Designing a minibinder for an Apple domain-containing protein

The target is an Apple domain-containing protein from the marine alga Emiliania huxleyi, and the sequence here may cover only one domain.

Target sequence: MELTTGFAAITVLPAGTGFCADDNGSKCKELGREFHKGDYGVARFACRQLCEAWRGCQAVELLRLHKAYTLCKVCGSAATRTNKAPANNVECLTYKD

Starting binder, 68 residues: VDLDKKYSKKELKRILRLIKRSIKRVEREGKEKGYSKKKVKNEVASLILQGIRLAEVNGREEYLNFND

Predicted structure:
């Protein structure tokens, strides 16, 4: 049972707009994904919660595919930069350090 | 369209564009013909999931955009 303020000890910072990438340009090591119906703000929050519950998650990619649909990808590697998405519809969130 | 087939860059972009147009058509026709909001949402979701699968199989998820 995790009783710590794990959310407070894990600082989720926006890595920027685009797909998550490391210093070598290596893309997200996908651990899983979740398709969210509804508002992007709700999907973004849910995606962050999914990552916090997923062992090994270091970052998430949020692909806004439609006004009411978002794809959340859970990544096993932290992001230090982003690769720009052509449609500018991707957000990368990563844990600091 | 075969969702498990690898396509060239050009072909994939064309197919995804057709899916985007289909989504817009479903939304427009649903409003005009009074189809239930649930029926429209389910059809749009099905089209988006097909696009996601196609992009995933082709390793080109950066092409996914069904926004206006």
């Amino acid at each position: 049972m995790e009783l710590t303020t794990g959310f407070a000890a894990i600082t989720v910072l926006p890595a920027g707009t685009g797909f998550c990438a490391d210093d070598n340009g290596s893309k997200c090591k996908e651990l899983g994904r979740e398709f969210h119906k509804g508002d992007y703000g709700v999907a973004r929050f849910a995606c962050r919660q999914l990552c916090e519950a997923w062992r090994g998650c270091q970052a998430v990619e949020l692909l806004r595919l439609h006004k009411a649909y978002t794809l959340c990808k859970v990544c096993g590697s932290a992001a230090t930069r982003t690769n720009k998405a052509p449609a500018n519809n991707v957000e990368c969130l990563t844990y600091k350090d | 369209v075969d969702l498990d087939k690898k396509y060239s860059k050009k072909e994939l972009k064309r197919i995804l564009r057709l899916i985007k147009r289909s989504i817009k058509r479903v939304e427009r026709e649903g409003k005009e013909k009074g189809y239930s909001k649930k029926k429209v949402k389910n059809e749009v979701a099905s089209l988006i999931l097909q696009g996601i699968r196609l992009a995933e199989v082709n390793g080109r998820e950066e092409y996914l955009n069904f926004n206006d």

The site spans several strands and loops. Target F35, L65, H66 and Y69 offer a packing surface, with positively charged R33, K37 and K73 nearby. The binder meets it mainly through its second helix and C-terminal loop. All structures and binding effects here are computed, not observed in experiments. Each step mutates the running best, initially the starting binder, and is compared with it.

What does Y35K+K41E do to binding? It is predicted to strengthen binding. Binder position 41, in the second helix, keeps its backbone hydrogen bond to target Y69, and the glutamate adds packing and a salt bridge with target K37. Binder loop position 35 has no lasting contact either way, so the new charge pair is the likelier cause, though this step does not separate the mutations. Both carry forward.

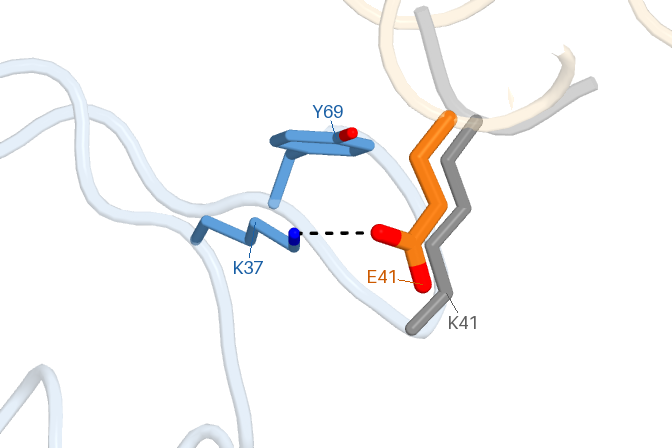
K41E beside target K37 and Y69, with the old side chain gray, the new one orange and target residues blue. Only one of the repeated predictions is pictured each time, with dashes for its possible hydrogen bonds; some don't hold up in repeat predictions, and the text doesn't count them.

Pick the right word for the L64T variant's predicted binding: stronger or weaker? Weaker. In the binder's terminal loop, leucine rests against target L65. Threonine touches target L63 instead and still hydrogen-bonds to target N89, while nearby packing and salt bridges rearrange. A small polar side chain probably fits this hydrophobic spot less well, and the leucine stays.

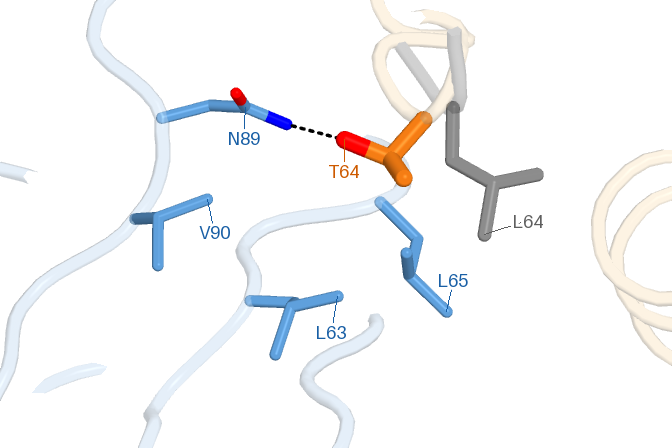
L64T with target L63, L65, N89 and V90.

Claim: the V44A variant is a better binder than the running best. Agree or disagree? Disagree; it is predicted to bind worse. This second-helix valine nestles against target H66 and Y69. Alanine keeps neither contact, apparently being too short to reach the rings.

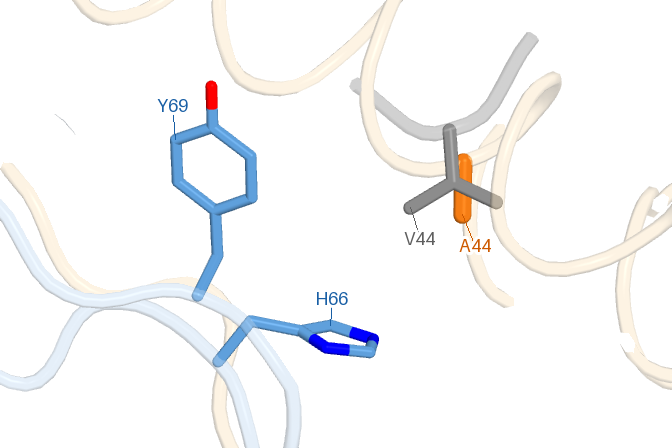
V44A with target H66 and Y69.

In brief, what is the expected effect of E62V on binding? It is expected to diminish binding. Both side chains at this loop position lie against target F19 and P86. With valine, however, neighboring binder E61 sits near target E30, and repulsion between them may contribute.

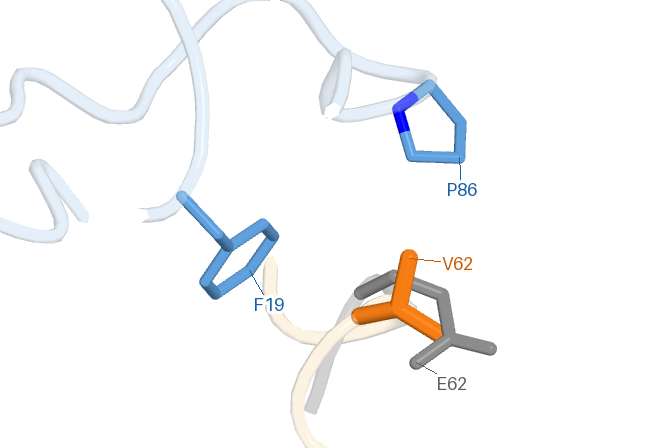
E62V with target F19 and P86.

Does E41M+F66L+N67A leave affinity intact? No, predicted affinity drops sharply, and the binder cannot be placed reliably. Methionine cannot form the salt bridge to target K37. In the terminal loop, the original F66 and N67 pair backbone to backbone with target L65 and pack against target L65 and H66, respectively. Any of the mutations could be responsible.

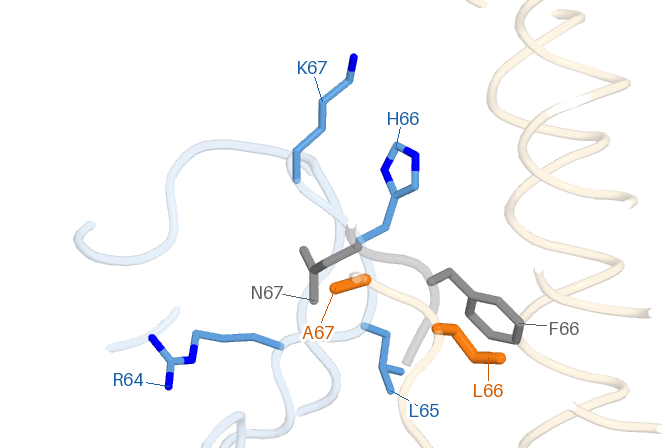
N67A and F66L with target R64, L65, H66 and K67.

What does A45L do to binding? It weakens modelled binding. Alanine and leucine both touch target Y69 from the second helix, and binder E61 even gains contact with target F19. The contacts do not explain the loss.

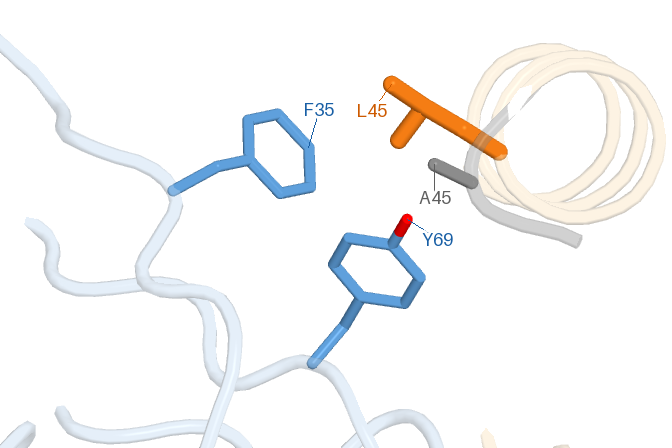
A45L with target F35 and Y69.

Stronger or weaker: which describes predicted binding with I48D+E61H? Much weaker, with no dependable bound arrangement. Binder I48 sits on the second helix amid target F35, L65, H66 and Y69, where burying a charge is probably costly. Binder E61, in the loop, forms salt bridges with target R33 and K73 that a mostly neutral histidine would struggle to keep. Their separate effects are unknown.

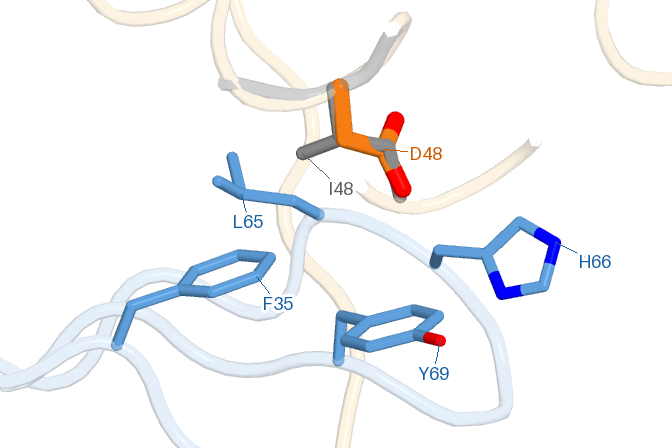
I48D laid onto the earlier design's pose, with target F35, L65, H66 and Y69.

Claim: E61D+F66W improves on the running best. Agree or disagree? Disagree; predicted binding is far worse, and the binder's placement is uncertain. The shorter aspartate may fail to reach target R33 and K73, or tryptophan may crowd the loop's backbone pairing with target L65.

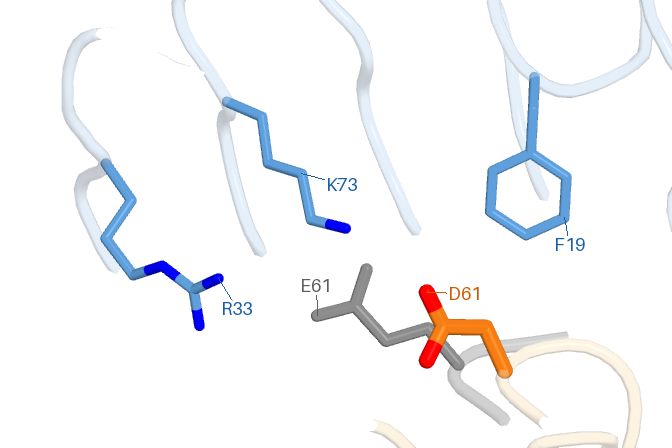
E61D with target F19, R33 and K73.

What is the expected effect of L64Y on binding? It is expected to diminish binding greatly. Leucine packs against target L65 and makes a backbone hydrogen bond to target N89, whereas tyrosine yields no convincing complex. Its large, hydroxyl-bearing ring probably does not fit.

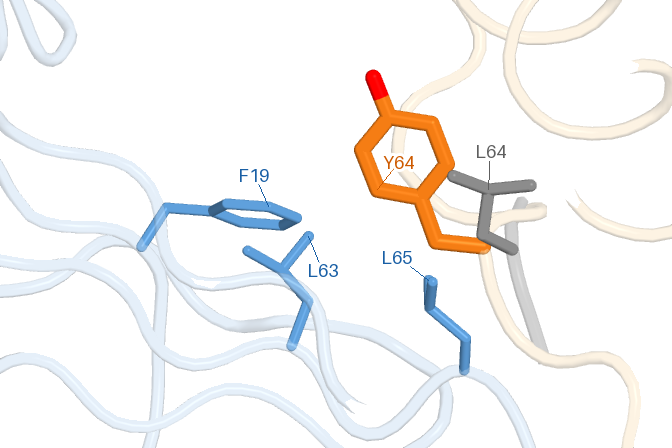
L64Y with target F19, L63 and L65.

Does L64I leave affinity intact? No, computed affinity drops. Isoleucine keeps the backbone bond to target N89 but, like threonine, trades target L65 for L63. Binder F66 also loses its packing against target L65. Both replacements branch close to the backbone, suggesting that leucine's shape matters as well as its hydrophobicity.

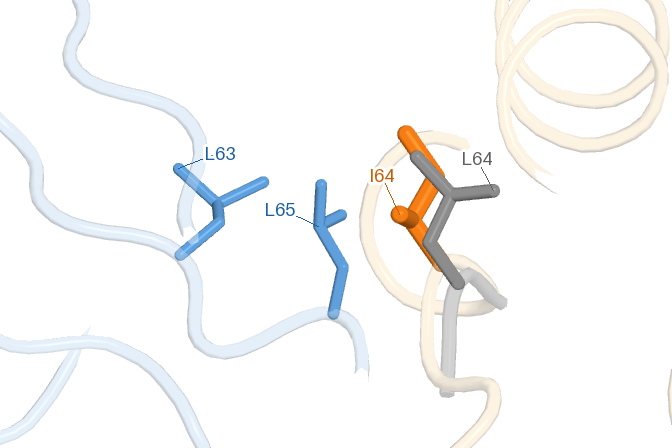
L64I with target L63 and L65.

What does N67D do to binding? It strengthens predicted binding. Near the binder's C-terminus, aspartate gives up asparagine's hydrogen bonds to the backbone of target R64 and K67, but retains the pairing with target L65 and contact with H66. It now lies against target K67, which also gains a salt bridge from binder E27. Negative charge plausibly suits this lysine's surroundings, and N67D joins the running best.

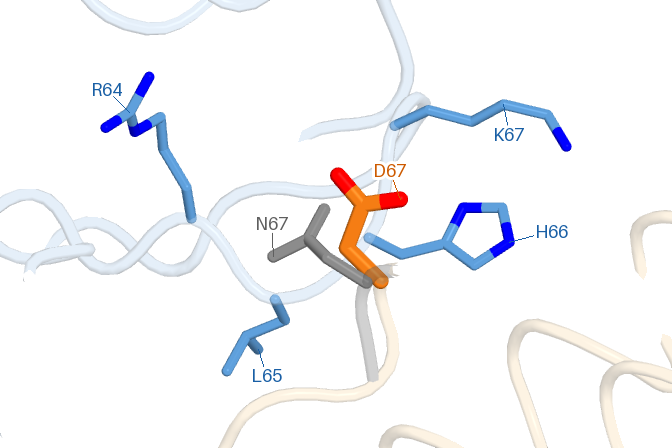
N67D with target R64, L65, H66 and K67.

Pick the word for modelled binding with E41K+E56T+N65D: stronger or weaker? Far weaker. On the second helix, lysine loses the salt bridge to target K37, and threonine replaces the one to target R33 with a hydrogen bond. Binder loop position 65 still touches target A87. The lost charge pairs are the likeliest cause.

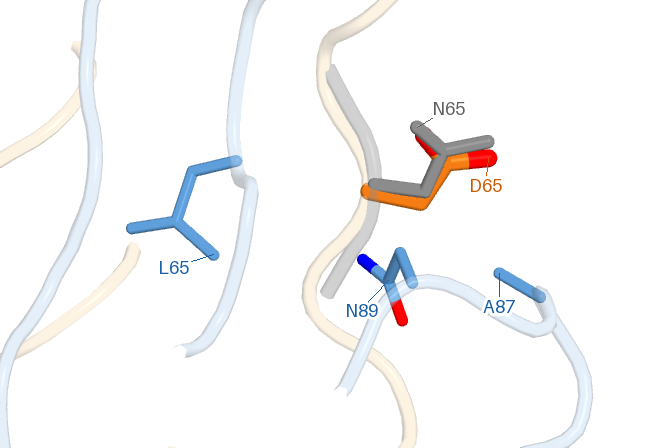
N65D with target L65, A87 and N89.

Claim: the E62Q variant binds better than the running best. Agree or disagree? Disagree; it is predicted to be about equal. Glutamine preserves the packing against target F19 and P86. Together with the valine result, this suggests that shape matters more than charge here. The glutamate stays.

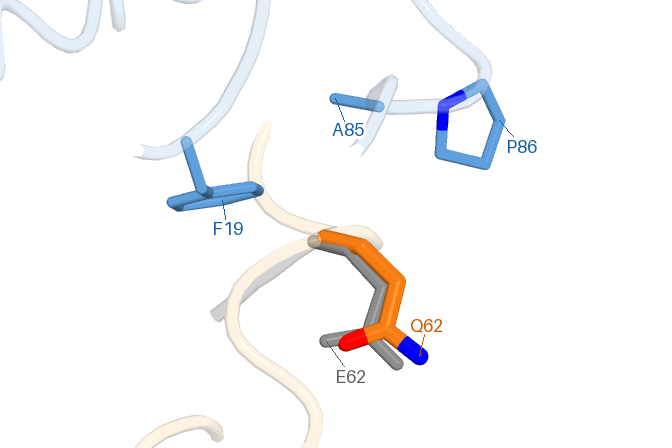
E62Q with target F19, A85 and P86.

Briefly, what is the expected effect of E41K alone? It is expected to diminish binding greatly. The backbone bond to target Y69 survives, but the packing and salt bridge with target K37 vanish, as does binder E56's bridge to target R33. This reversal isolates binder position 41 and supports crediting its glutamate for the first step's gain.

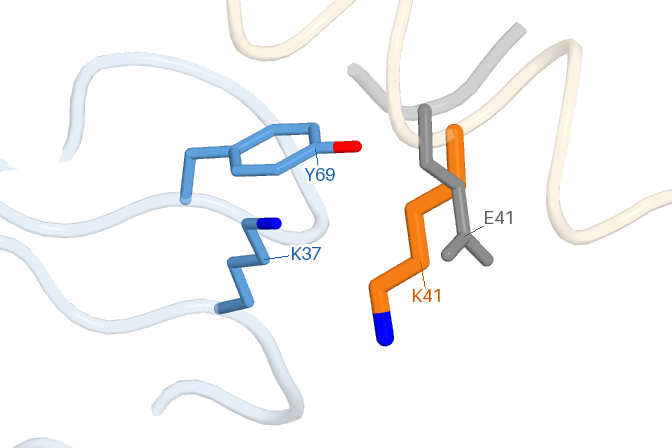
E41K with target K37 and Y69.

Does I52V leave affinity unchanged? No, predicted affinity increases. Isoleucine on the second helix touches target F35, L65 and L71, while valine keeps only L65. Binder F66 also loses some packing, but binder E56 gains a salt bridge to target K73. Perhaps the smaller side chain lets the helix settle more favorably. I52V carries forward.

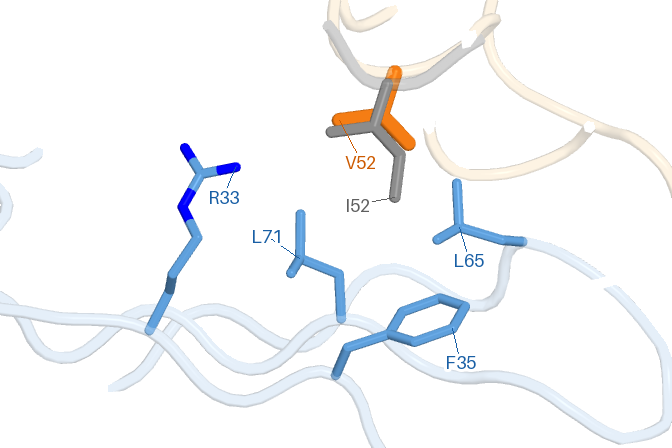
I52V with target R33, F35, L65 and L71.

What does L16I+E56Y+V57D do to binding? It greatly weakens computed binding. Tyrosine lies against target R33, L71 and K73, but forfeits glutamate's salt bridges to R33 and K73. That loss may explain the result, although binder helix positions 16 and 57, which lack lasting target contacts, could affect the fold.

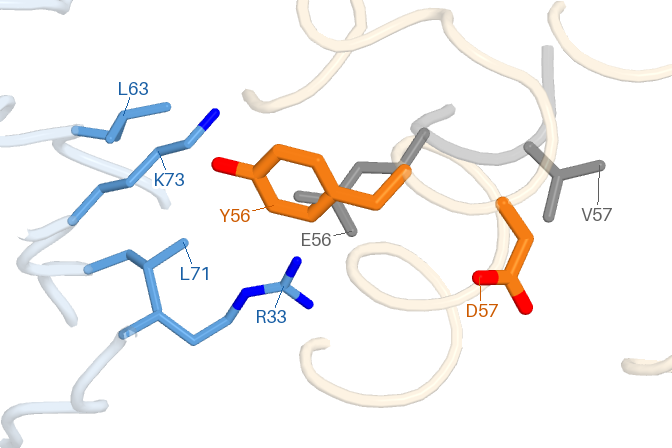
E56Y and V57D with target R33, L63, L71 and K73.

Is predicted binding stronger or weaker with N42D? Neither; it is about equal. This second-helix position does not engage the target steadily with either side chain, and the running best is unchanged.

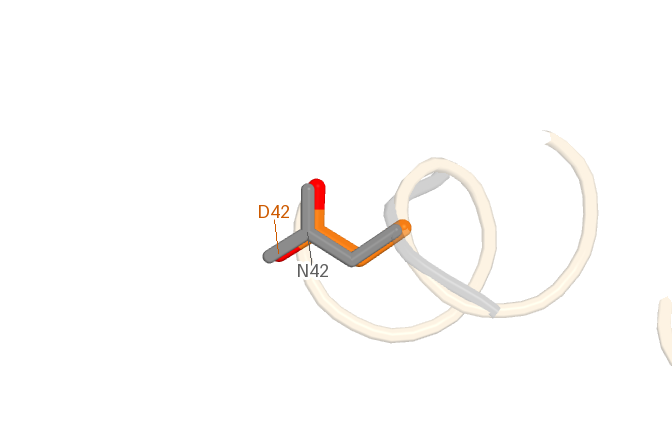
N42D, with no target residue close enough to draw.

Claim: R14K+L18E+N42D makes a better binder than the running best. Agree or disagree? Agree, it is predicted to bind better. None of these positions holds a target contact before or after, so contacts offer no explanation. Since N42D alone is neutral, the first-helix mutations R14K and L18E, or the combination, probably matter. All three carry forward.

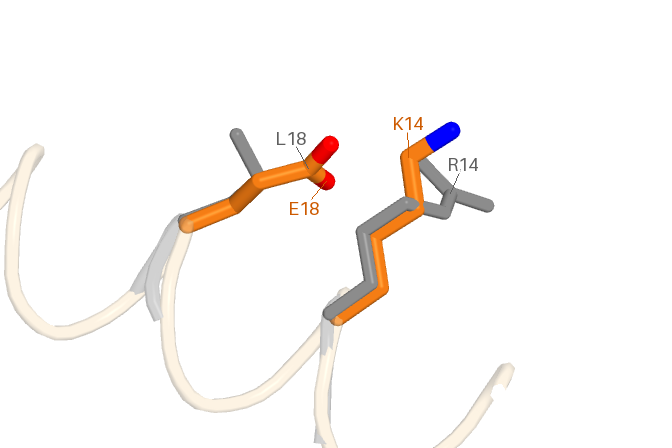
R14K and L18E, with no target residue close enough to draw.

What is the expected effect of E41R+F66H on binding? It is expected to diminish binding greatly. Arginine, like lysine, loses the salt bridge to target K37. The loop histidine touches target R64, L65, H66 and N89, but binder V52, L64 and D67 each lose packing. The charge reversal is a likely cause, while histidine's own effect is unresolved.

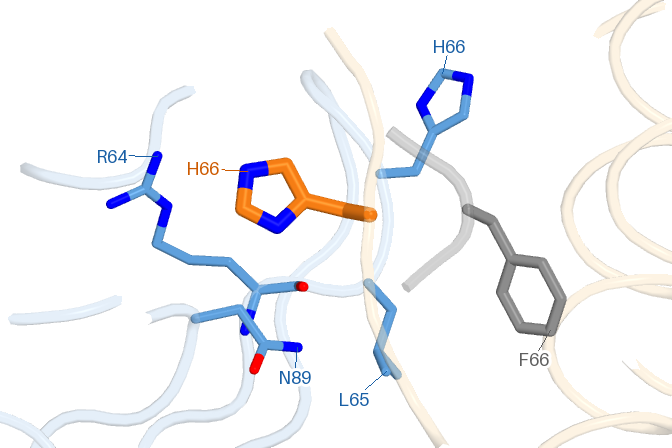
F66H with target R64, L65, H66 and N89.

The best design overall carries R14K+L18E+Y35K+K41E+N42D+I52V+N67D. It is predicted to bind far better than the start, and its interface is modelled with confidence.

Final sequence: VDLDKKYSKKELKKILREIKRSIKRVEREGKEKGKSKKKVEDEVASLILQGVRLAEVNGREEYLNFDD

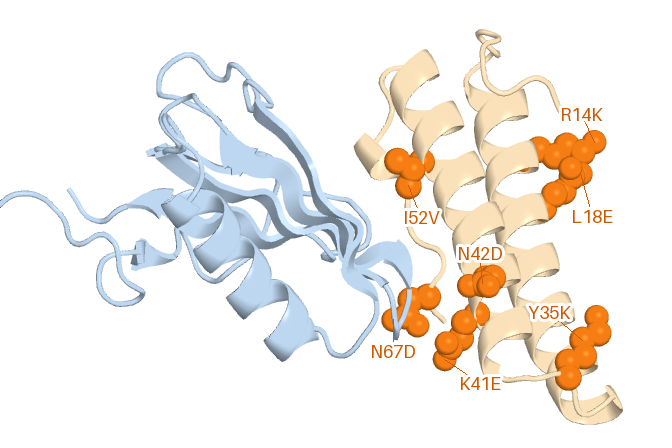
The final complex, with the target pale blue, the binder pale orange and side chains that differ from the start as orange spheres.

What does this target want from a binder? The predictions favor a hydrophobic helix face flanked by acidic residues. Binder V44, A45, I48, L49 and V52 cover target F35, L65, H66 and Y69, with valine preferred to alanine at 44, alanine to leucine at 45, and valine to isoleucine at 52. Binder E41 opposite target K37 is the best-supported charge pair. Binder E56 meets target R33 and K73, while binder E27 and D67 adjoin target K67.

In the binder's terminal loop, the predictions favor glutamate or glutamine at 62, leucine at 64 and aspartate at 67, with the backbone of 66 and 67 paired to target L65. They disfavor positive charge at binder position 41, valine at 62, and threonine, isoleucine or tyrosine at 64. Replacing binder I48, E56, E61 or F66 also looks risky, though that evidence comes only from combined mutations.